Reading a nanobody interface on a DUF3168 domain

A lone tryptophan, third from the end of the target chain, offers a broad aromatic surface to any binder that reaches it. The target is a DUF3168 domain-containing protein from unclassified Acidithiobacillales, and the binder is a nanobody. Every structure and every binding outcome here is computed; nothing has been measured.

Target sequence: MTLEEAIRGVLIASGAVGVRIEQRINPVGEAVDRELPAIVYERISGPHDYTSDGDAGHYVVRLQLTCLADNYDDAVGLALMVKTVLTSYVGQVENITIQHIAIDNELDLPIGRADNEQSMAFGRVLDIIVWHT
Starting nanobody: QVQLVETGGGLVQAGGSLRLSCATSGFTLSRYITGWYRQAPGKERELVASINIYGNTNYADSVKGRFTISRDNAKNTISLEMNSLKPDDTAVYYCNILDVDDPDSNNWGQGTQVTVSS

Numbering runs sequentially along each chain, so it differs from standard antibody schemes. In the starting model, that tryptophan, target Trp131, meets binder residues Ile33 (CDR1) and Leu98, Val100 and Pro103 (CDR3). Target His100 meets Ile33 and the CDR2 residues Asn52, Ile53 and Tyr54. Each variant below is compared with the template, the best design so far, and replaces it only if predicted to bind better.

1. What does isoleucine in place of Pro103 do to predicted binding? Decline, and a steep one. In the template, this CDR3 proline rests against target Trp131. The variant yields no placement reliable enough to read new contacts from. Both side chains are hydrophobic, so the contacts alone don't explain the drop.

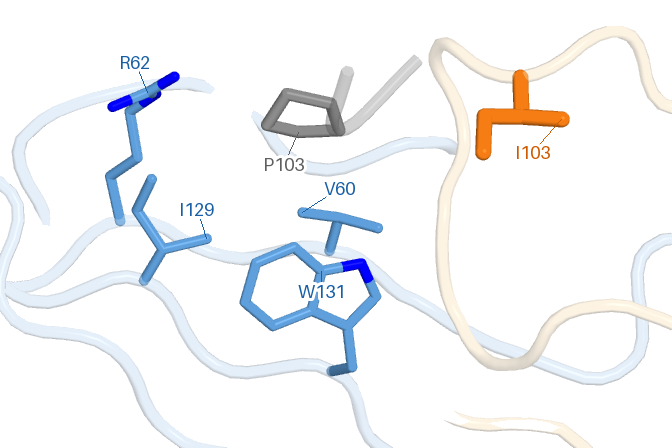
Isoleucine in place of Pro103, laid onto the earlier design's pose, near target Val60, Arg62, Ile129 and Trp131 (old side chain gray, new one orange, target residues blue). Throughout, dashed lines are the polar contacts of just the one model drawn; some don't hold up in repeat predictions, and the text doesn't count them.

2. Is serine in place of Asn58 beneficial, detrimental or neutral? Detrimental, by prediction. Asn58, in CDR2, lies against target Val90, and with serine the modelled interface is too uncertain to interpret. Serine is smaller and still polar, so it probably offers little to a hydrophobic neighbor.

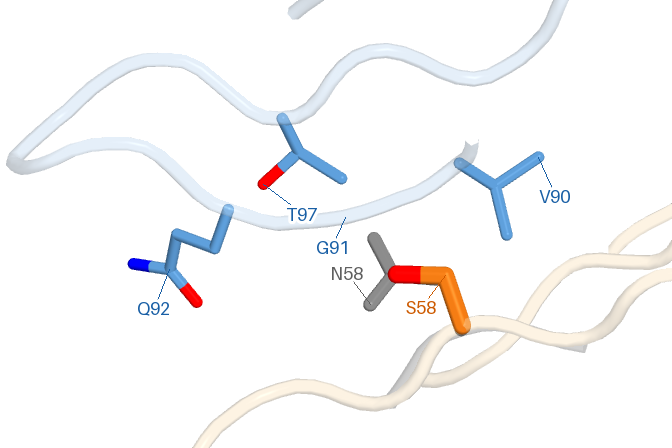
Serine in place of Asn58, with target Val90, Gly91, Gln92 and Thr97.

3. Does the nanobody lose affinity for the target with histidine in place of Ile33? Yes, the predicted loss is large. The CDR1 isoleucine sits against target His100 and Trp131; the histidine variant has no dependable pose. A likely reason is that histidine is more polar than the isoleucine it replaces beside that tryptophan.

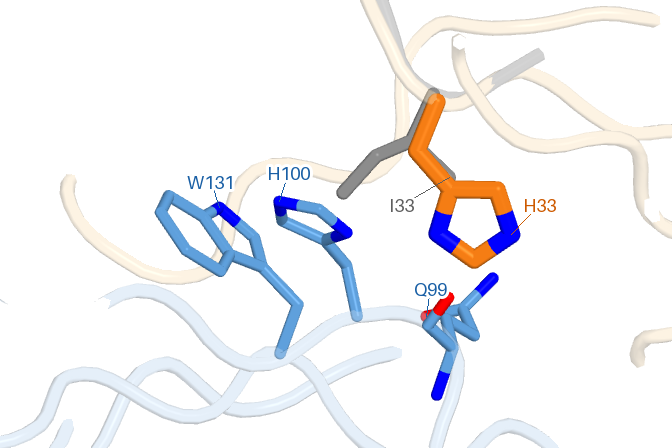
Histidine in place of Ile33, laid onto the earlier design's pose, with target Gln99, His100 and Trp131.

4. Is the interaction with the target likely to be reinforced by leucine in place of Asn58? Yes, it is predicted to be stronger, and this variant becomes the template. Where asparagine met target Val90, Leu58 lies against Gly91, Thr97 and Gln99. Framework Leu47 gives up its contact with target Thr133. The gain plausibly comes from a hydrophobic side chain replacing a polar one.

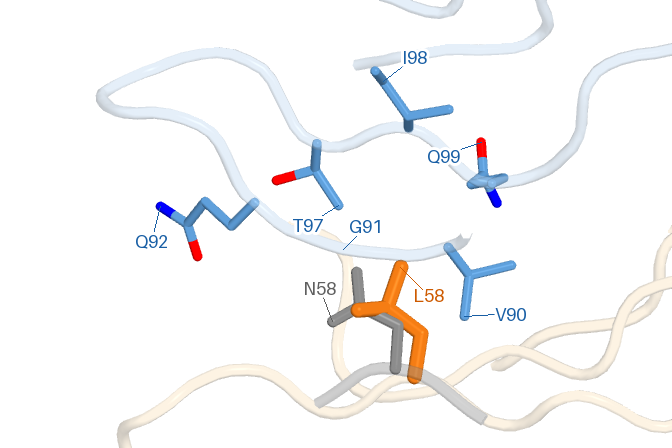
Leucine in place of Asn58, with target Val90, Gly91, Gln92, Thr97, Ile98 and Gln99.

5. What is the predicted consequence of phenylalanine in place of Leu98? Decline. This CDR3 position keeps its contacts with target His58 and Trp131. Around it, Ile33 gains contact with target Gln99, the Asn52 side chain hydrogen-bonds to the backbone of Gln99, and Leu47 lets go of Gln99. These mixed shifts don't account for the result.

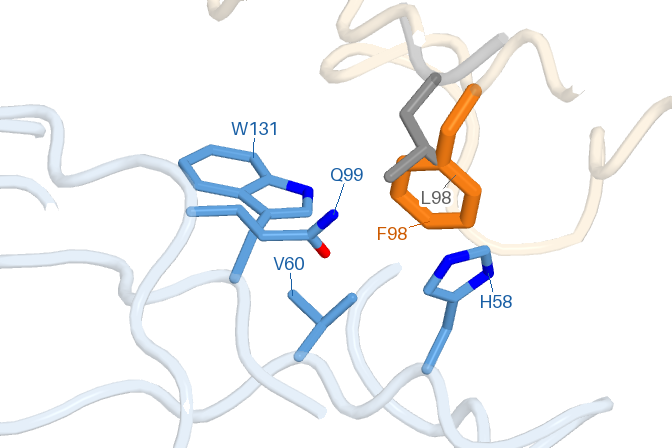
Phenylalanine in place of Leu98, with target His58, Val60, Gln99 and Trp131.

6. Which label suits serine in place of Val100 together with asparagine in place of Asp104: beneficial, detrimental or neutral? Detrimental, the model predicts. Both mutations are in CDR3. Ser100 still touches target Trp131, while residue 104 moves from marginal contact with Tyr50 to marginal contact with His48 and Ser52. Pro103 gains contact with Val60. Serine's smaller hydrophobic surface may hurt, but the pair can't be separated.

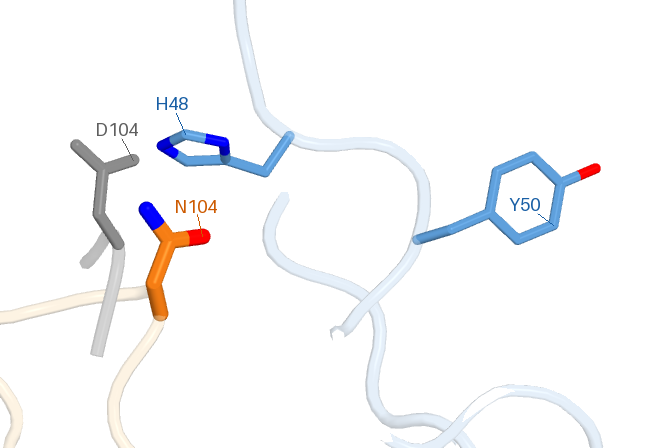
Asparagine in place of Asp104, with target His48 and Tyr50.

7. Does the binder lose affinity with glycine in place of Asn96 and asparagine in place of Asp104? Yes, and heavily, according to the prediction. In the template, these CDR3 residues only graze the target, Asn96 at His58 and Asp104 at Tyr50. The variant's pose is too doubtful to show what replaces those contacts. Glycine removes a side chain and may loosen the loop, though neither mutation can be blamed alone.

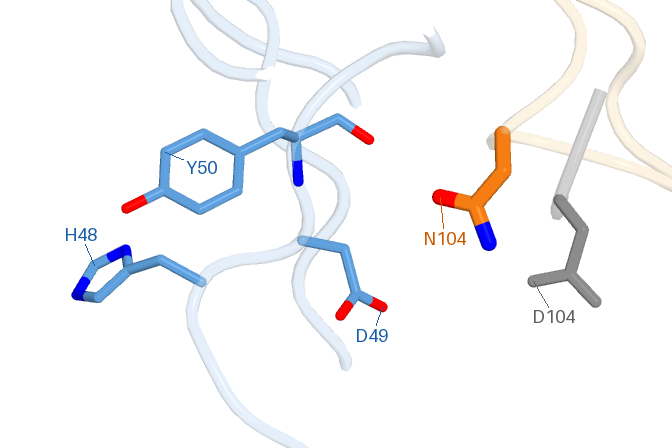
Asparagine in place of Asp104, with target His48, Asp49 and Tyr50.

8. Is binding likely to be reinforced by leucine in place of Ile53 and tyrosine in place of Asn106? No, it is predicted to be undermined. In CDR2, Leu53 keeps the contact with target His100. In CDR3, Asn106 merely skims His58, whereas Tyr106 presses against it and its side chain hydrogen-bonds to the His58 backbone. Tyr37 also reaches Ala56, and Pro103 reaches Val60. The added contacts leave the decline unexplained.

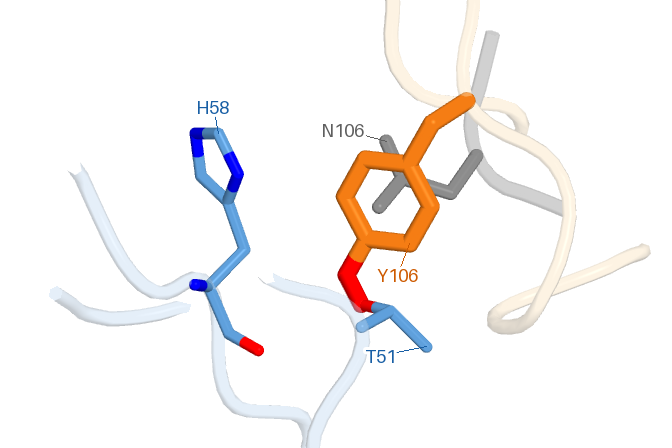
Tyrosine in place of Asn106, with target Thr51 and His58.

9. How does glutamine in place of Asn52 affect predicted binding? Decline, again a large one. The CDR2 asparagine both hydrogen-bonds to target His100 and lies against it. With glutamine, the model settles on no convincing arrangement. Glutamine carries the same amide on a longer side chain, so the added length may be what disrupts the fit.

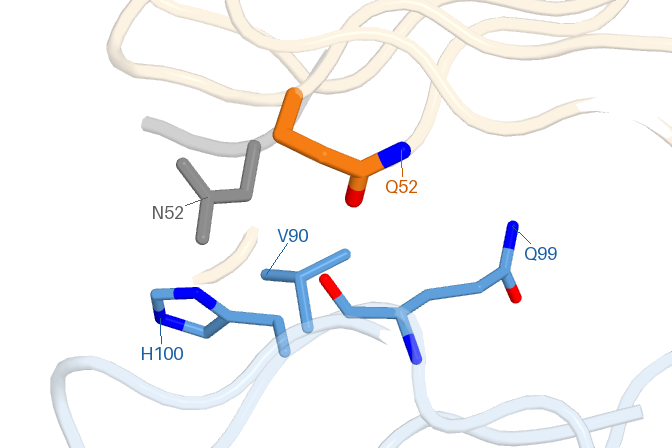
Glutamine in place of Asn52, with target Val90, Gln99 and His100.

10. Beneficial, detrimental or neutral: what is lysine in place of Asp99? Detrimental, as predicted. This CDR3 residue has only a fringe contact with target Trp131 before and after. Elsewhere, Tyr54 gains Thr87, Val100 gains His100 and Pro103 gains Val60, while Leu58 loses Gln99. The mutation reverses a charge, but no charged partner on the target appears, so the cause stays open.

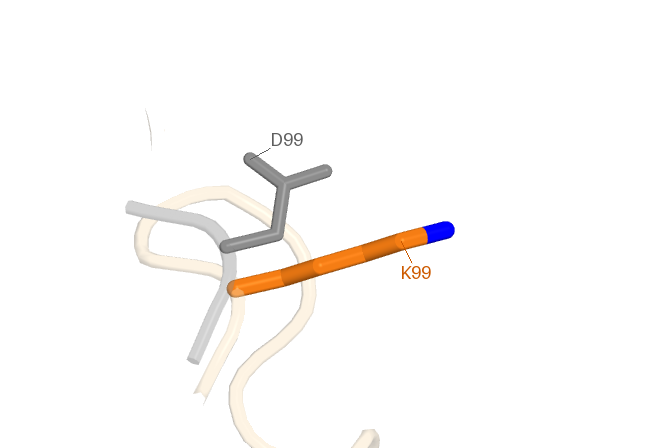
Lysine in place of Asp99, with no target residue close enough to be drawn.

11. Does affinity fall with isoleucine in place of Val100 and valine in place of Asp104? Yes, a loss is predicted. Ile100 remains against target Trp131, and Val104 stays at the edge of Tyr50, much as the aspartate does. Pro103 adds contact with Val60. Nothing in these contacts explains the loss, and the two CDR3 mutations can't be told apart.

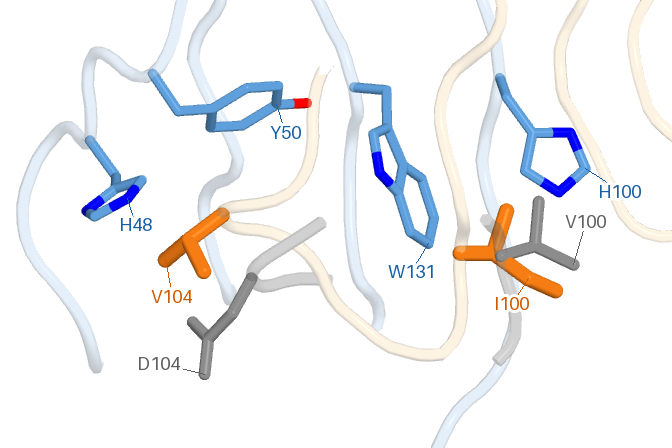
Isoleucine in place of Val100 and valine in place of Asp104, with target His48, Tyr50, His100 and Trp131.

12. Is the interaction likely to be reinforced by lysine in place of Asn96? No, the prediction is that it is undermined. Yet Asn96 has just a slight contact with target His58, whereas Lys96 lies firmly against His58 and forms a salt bridge with Asp55. Binder Asn106 also hydrogen-bonds to Asp55. The opposite charges suit each other, so the contacts don't explain this outcome.

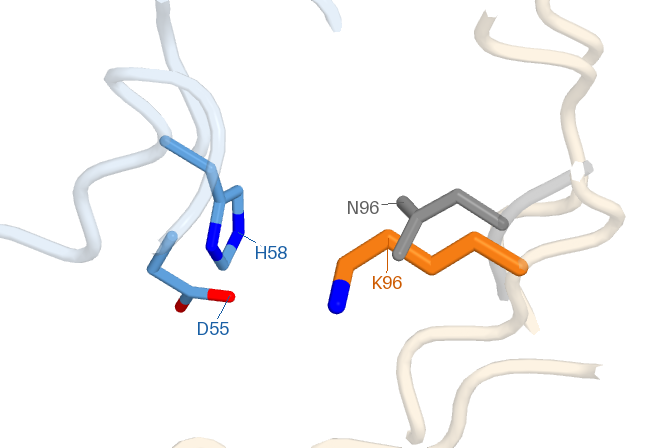
Lysine in place of Asn96, with target Asp55 and His58.

13. What do alanine in place of Thr57 and phenylalanine in place of Leu58 do to predicted binding? Improvement, and this variant becomes the template. Residue 57 stays at the margin of target Val90. Phe58 covers Val90, Gly91, Gln92 and Thr97, where leucine met Gly91, Thr97 and Gln99. Tyr54 also gains Thr87. The larger aromatic ring may help, though the alanine's share is unknown.

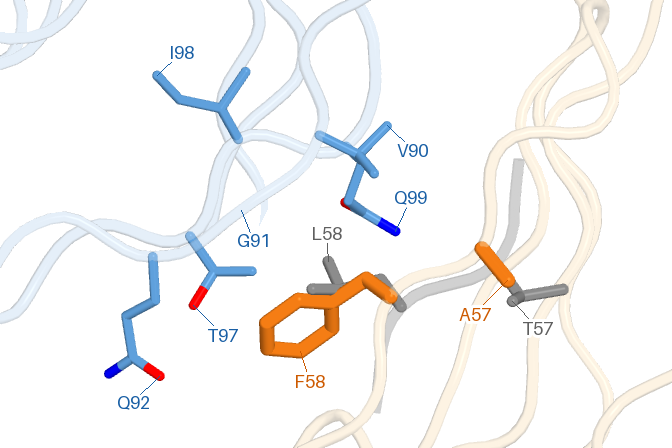
Phenylalanine in place of Leu58 and alanine in place of Thr57, with target Val90, Gly91, Gln92, Thr97, Ile98 and Gln99.

14. How should tryptophan in place of Ile33 plus lysine in place of Tyr54 be labelled: beneficial, detrimental or neutral? Detrimental, with a large predicted drop. Ile33 meets target His100 and Trp131, and Tyr54 meets Thr87 and His100. The variant offers no pose worth trusting. Lysine trades an aromatic ring for a charged chain, which may cost contact, but the larger residue at 33 could matter too.

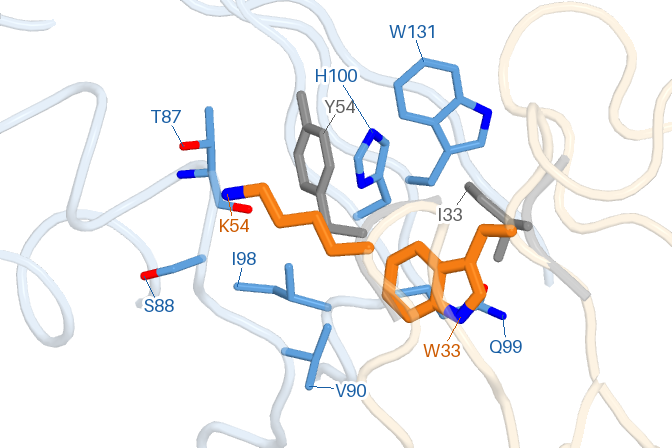
Tryptophan in place of Ile33 and lysine in place of Tyr54, laid onto the earlier design's pose, with target Thr87, Ser88, Val90, Ile98, Gln99, His100 and Trp131.

15. Does the nanobody lose affinity with alanine in place of Tyr54 and aspartate in place of Ala57? Yes, much of it, by prediction. Ala54 keeps no lasting contact with the target, where tyrosine met Thr87 and His100. Asp57 stays peripheral to Val90. Leu47 gains Thr133, while the Asn52 side chain bonds to the Gln99 backbone instead of to His100. Losing the aromatic side chain is a plausible cause, but the new charge at 57 is not excluded.

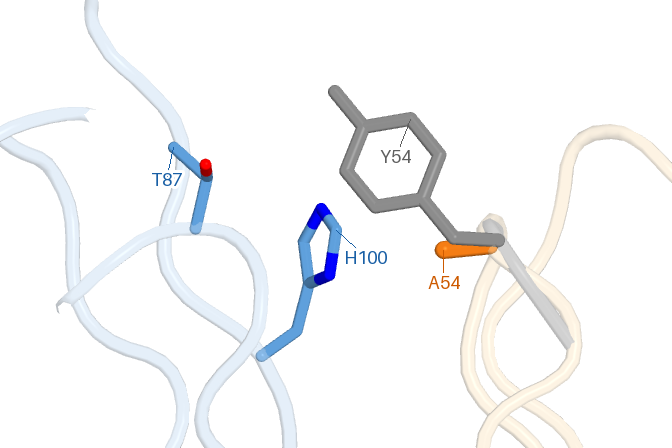
Alanine in place of Tyr54, with target Thr87 and His100.

16. Is binding likely to be reinforced by arginine in place of Leu98? Yes, a gain is predicted, and this variant becomes the template. Leucine lies against target His58 and Trp131; Arg98 keeps His58, gives up Trp131 and hydrogen-bonds to Gln99. The Asn52 side chain also bonds to the Gln99 backbone. Arginine's ability to hydrogen-bond, which leucine's side chain lacks, probably contributes.

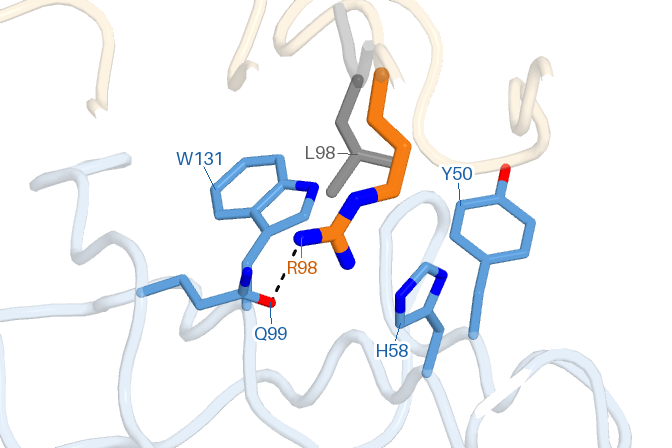
Arginine in place of Leu98, with target Tyr50, His58, Gln99 and Trp131.

17. What is the predicted effect of serine in place of Ile53 and isoleucine in place of Pro103? None, or close to it, so the template stays. Ser53 has only a faint contact with target His100, which isoleucine covers. Ile103 touches His48, Val60, Ile129 and Trp131, where proline meets Tyr50 and Val60. Tyr54 hydrogen-bonds to the Ile101 backbone, and Val100 reaches His100. A loss at 53 and a gain at 103 may offset each other, but the pair can't show it.

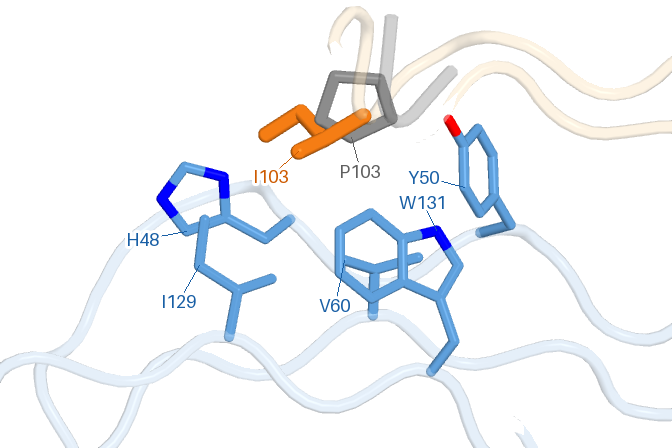
Isoleucine in place of Pro103, with target His48, Tyr50, Val60, Ile129 and Trp131.

The best design is therefore the arginine variant at 98, which also carries Ala57 and Phe58. It is predicted to bind far better than the starting nanobody.

Final nanobody: QVQLVETGGGLVQAGGSLRLSCATSGFTLSRYITGWYRQAPGKERELVASINIYGNAFYADSVKGRFTISRDNAKNTISLEMNSLKPDDTAVYYCNIRDVDDPDSNNWGQGTQVTVSS

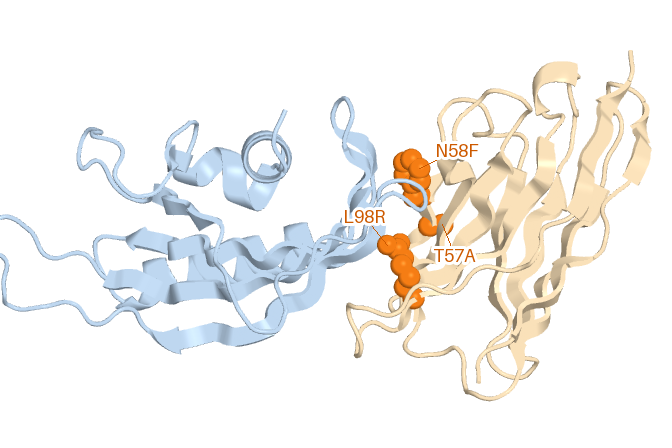
The whole final complex, target pale blue and binder pale orange, with the side chains that differ from the start as orange spheres.

What does this target want from a binder? The predictions favor a hydrophobic side chain at binder position 58, against the strand residues Val90, Gly91 and Thr97: leucine improves on asparagine, serine does not, and phenylalanine does better still, though alongside Ala57. They favor arginine at 98, near His58 and Gln99, over leucine or phenylalanine. Asn52 is best kept, since even glutamine is costly. Ile33 suits the patch formed by His100 and Trp131; histidine there is harmful, and tryptophan fails in company with another mutation. Tyr54 looks valuable, as both variants lacking it fall sharply, but each carries a second change.

Val100 and Asp104 are safer left alone, although they were only ever changed in pairs. Lysine at 96 or 99 is best avoided. Position 103 depends on context: isoleucine is harmful alone in the starting design, yet tolerated later beside Ser53. Finally, added contacts don't guarantee a better prediction, as the salt bridge from Lys96 shows.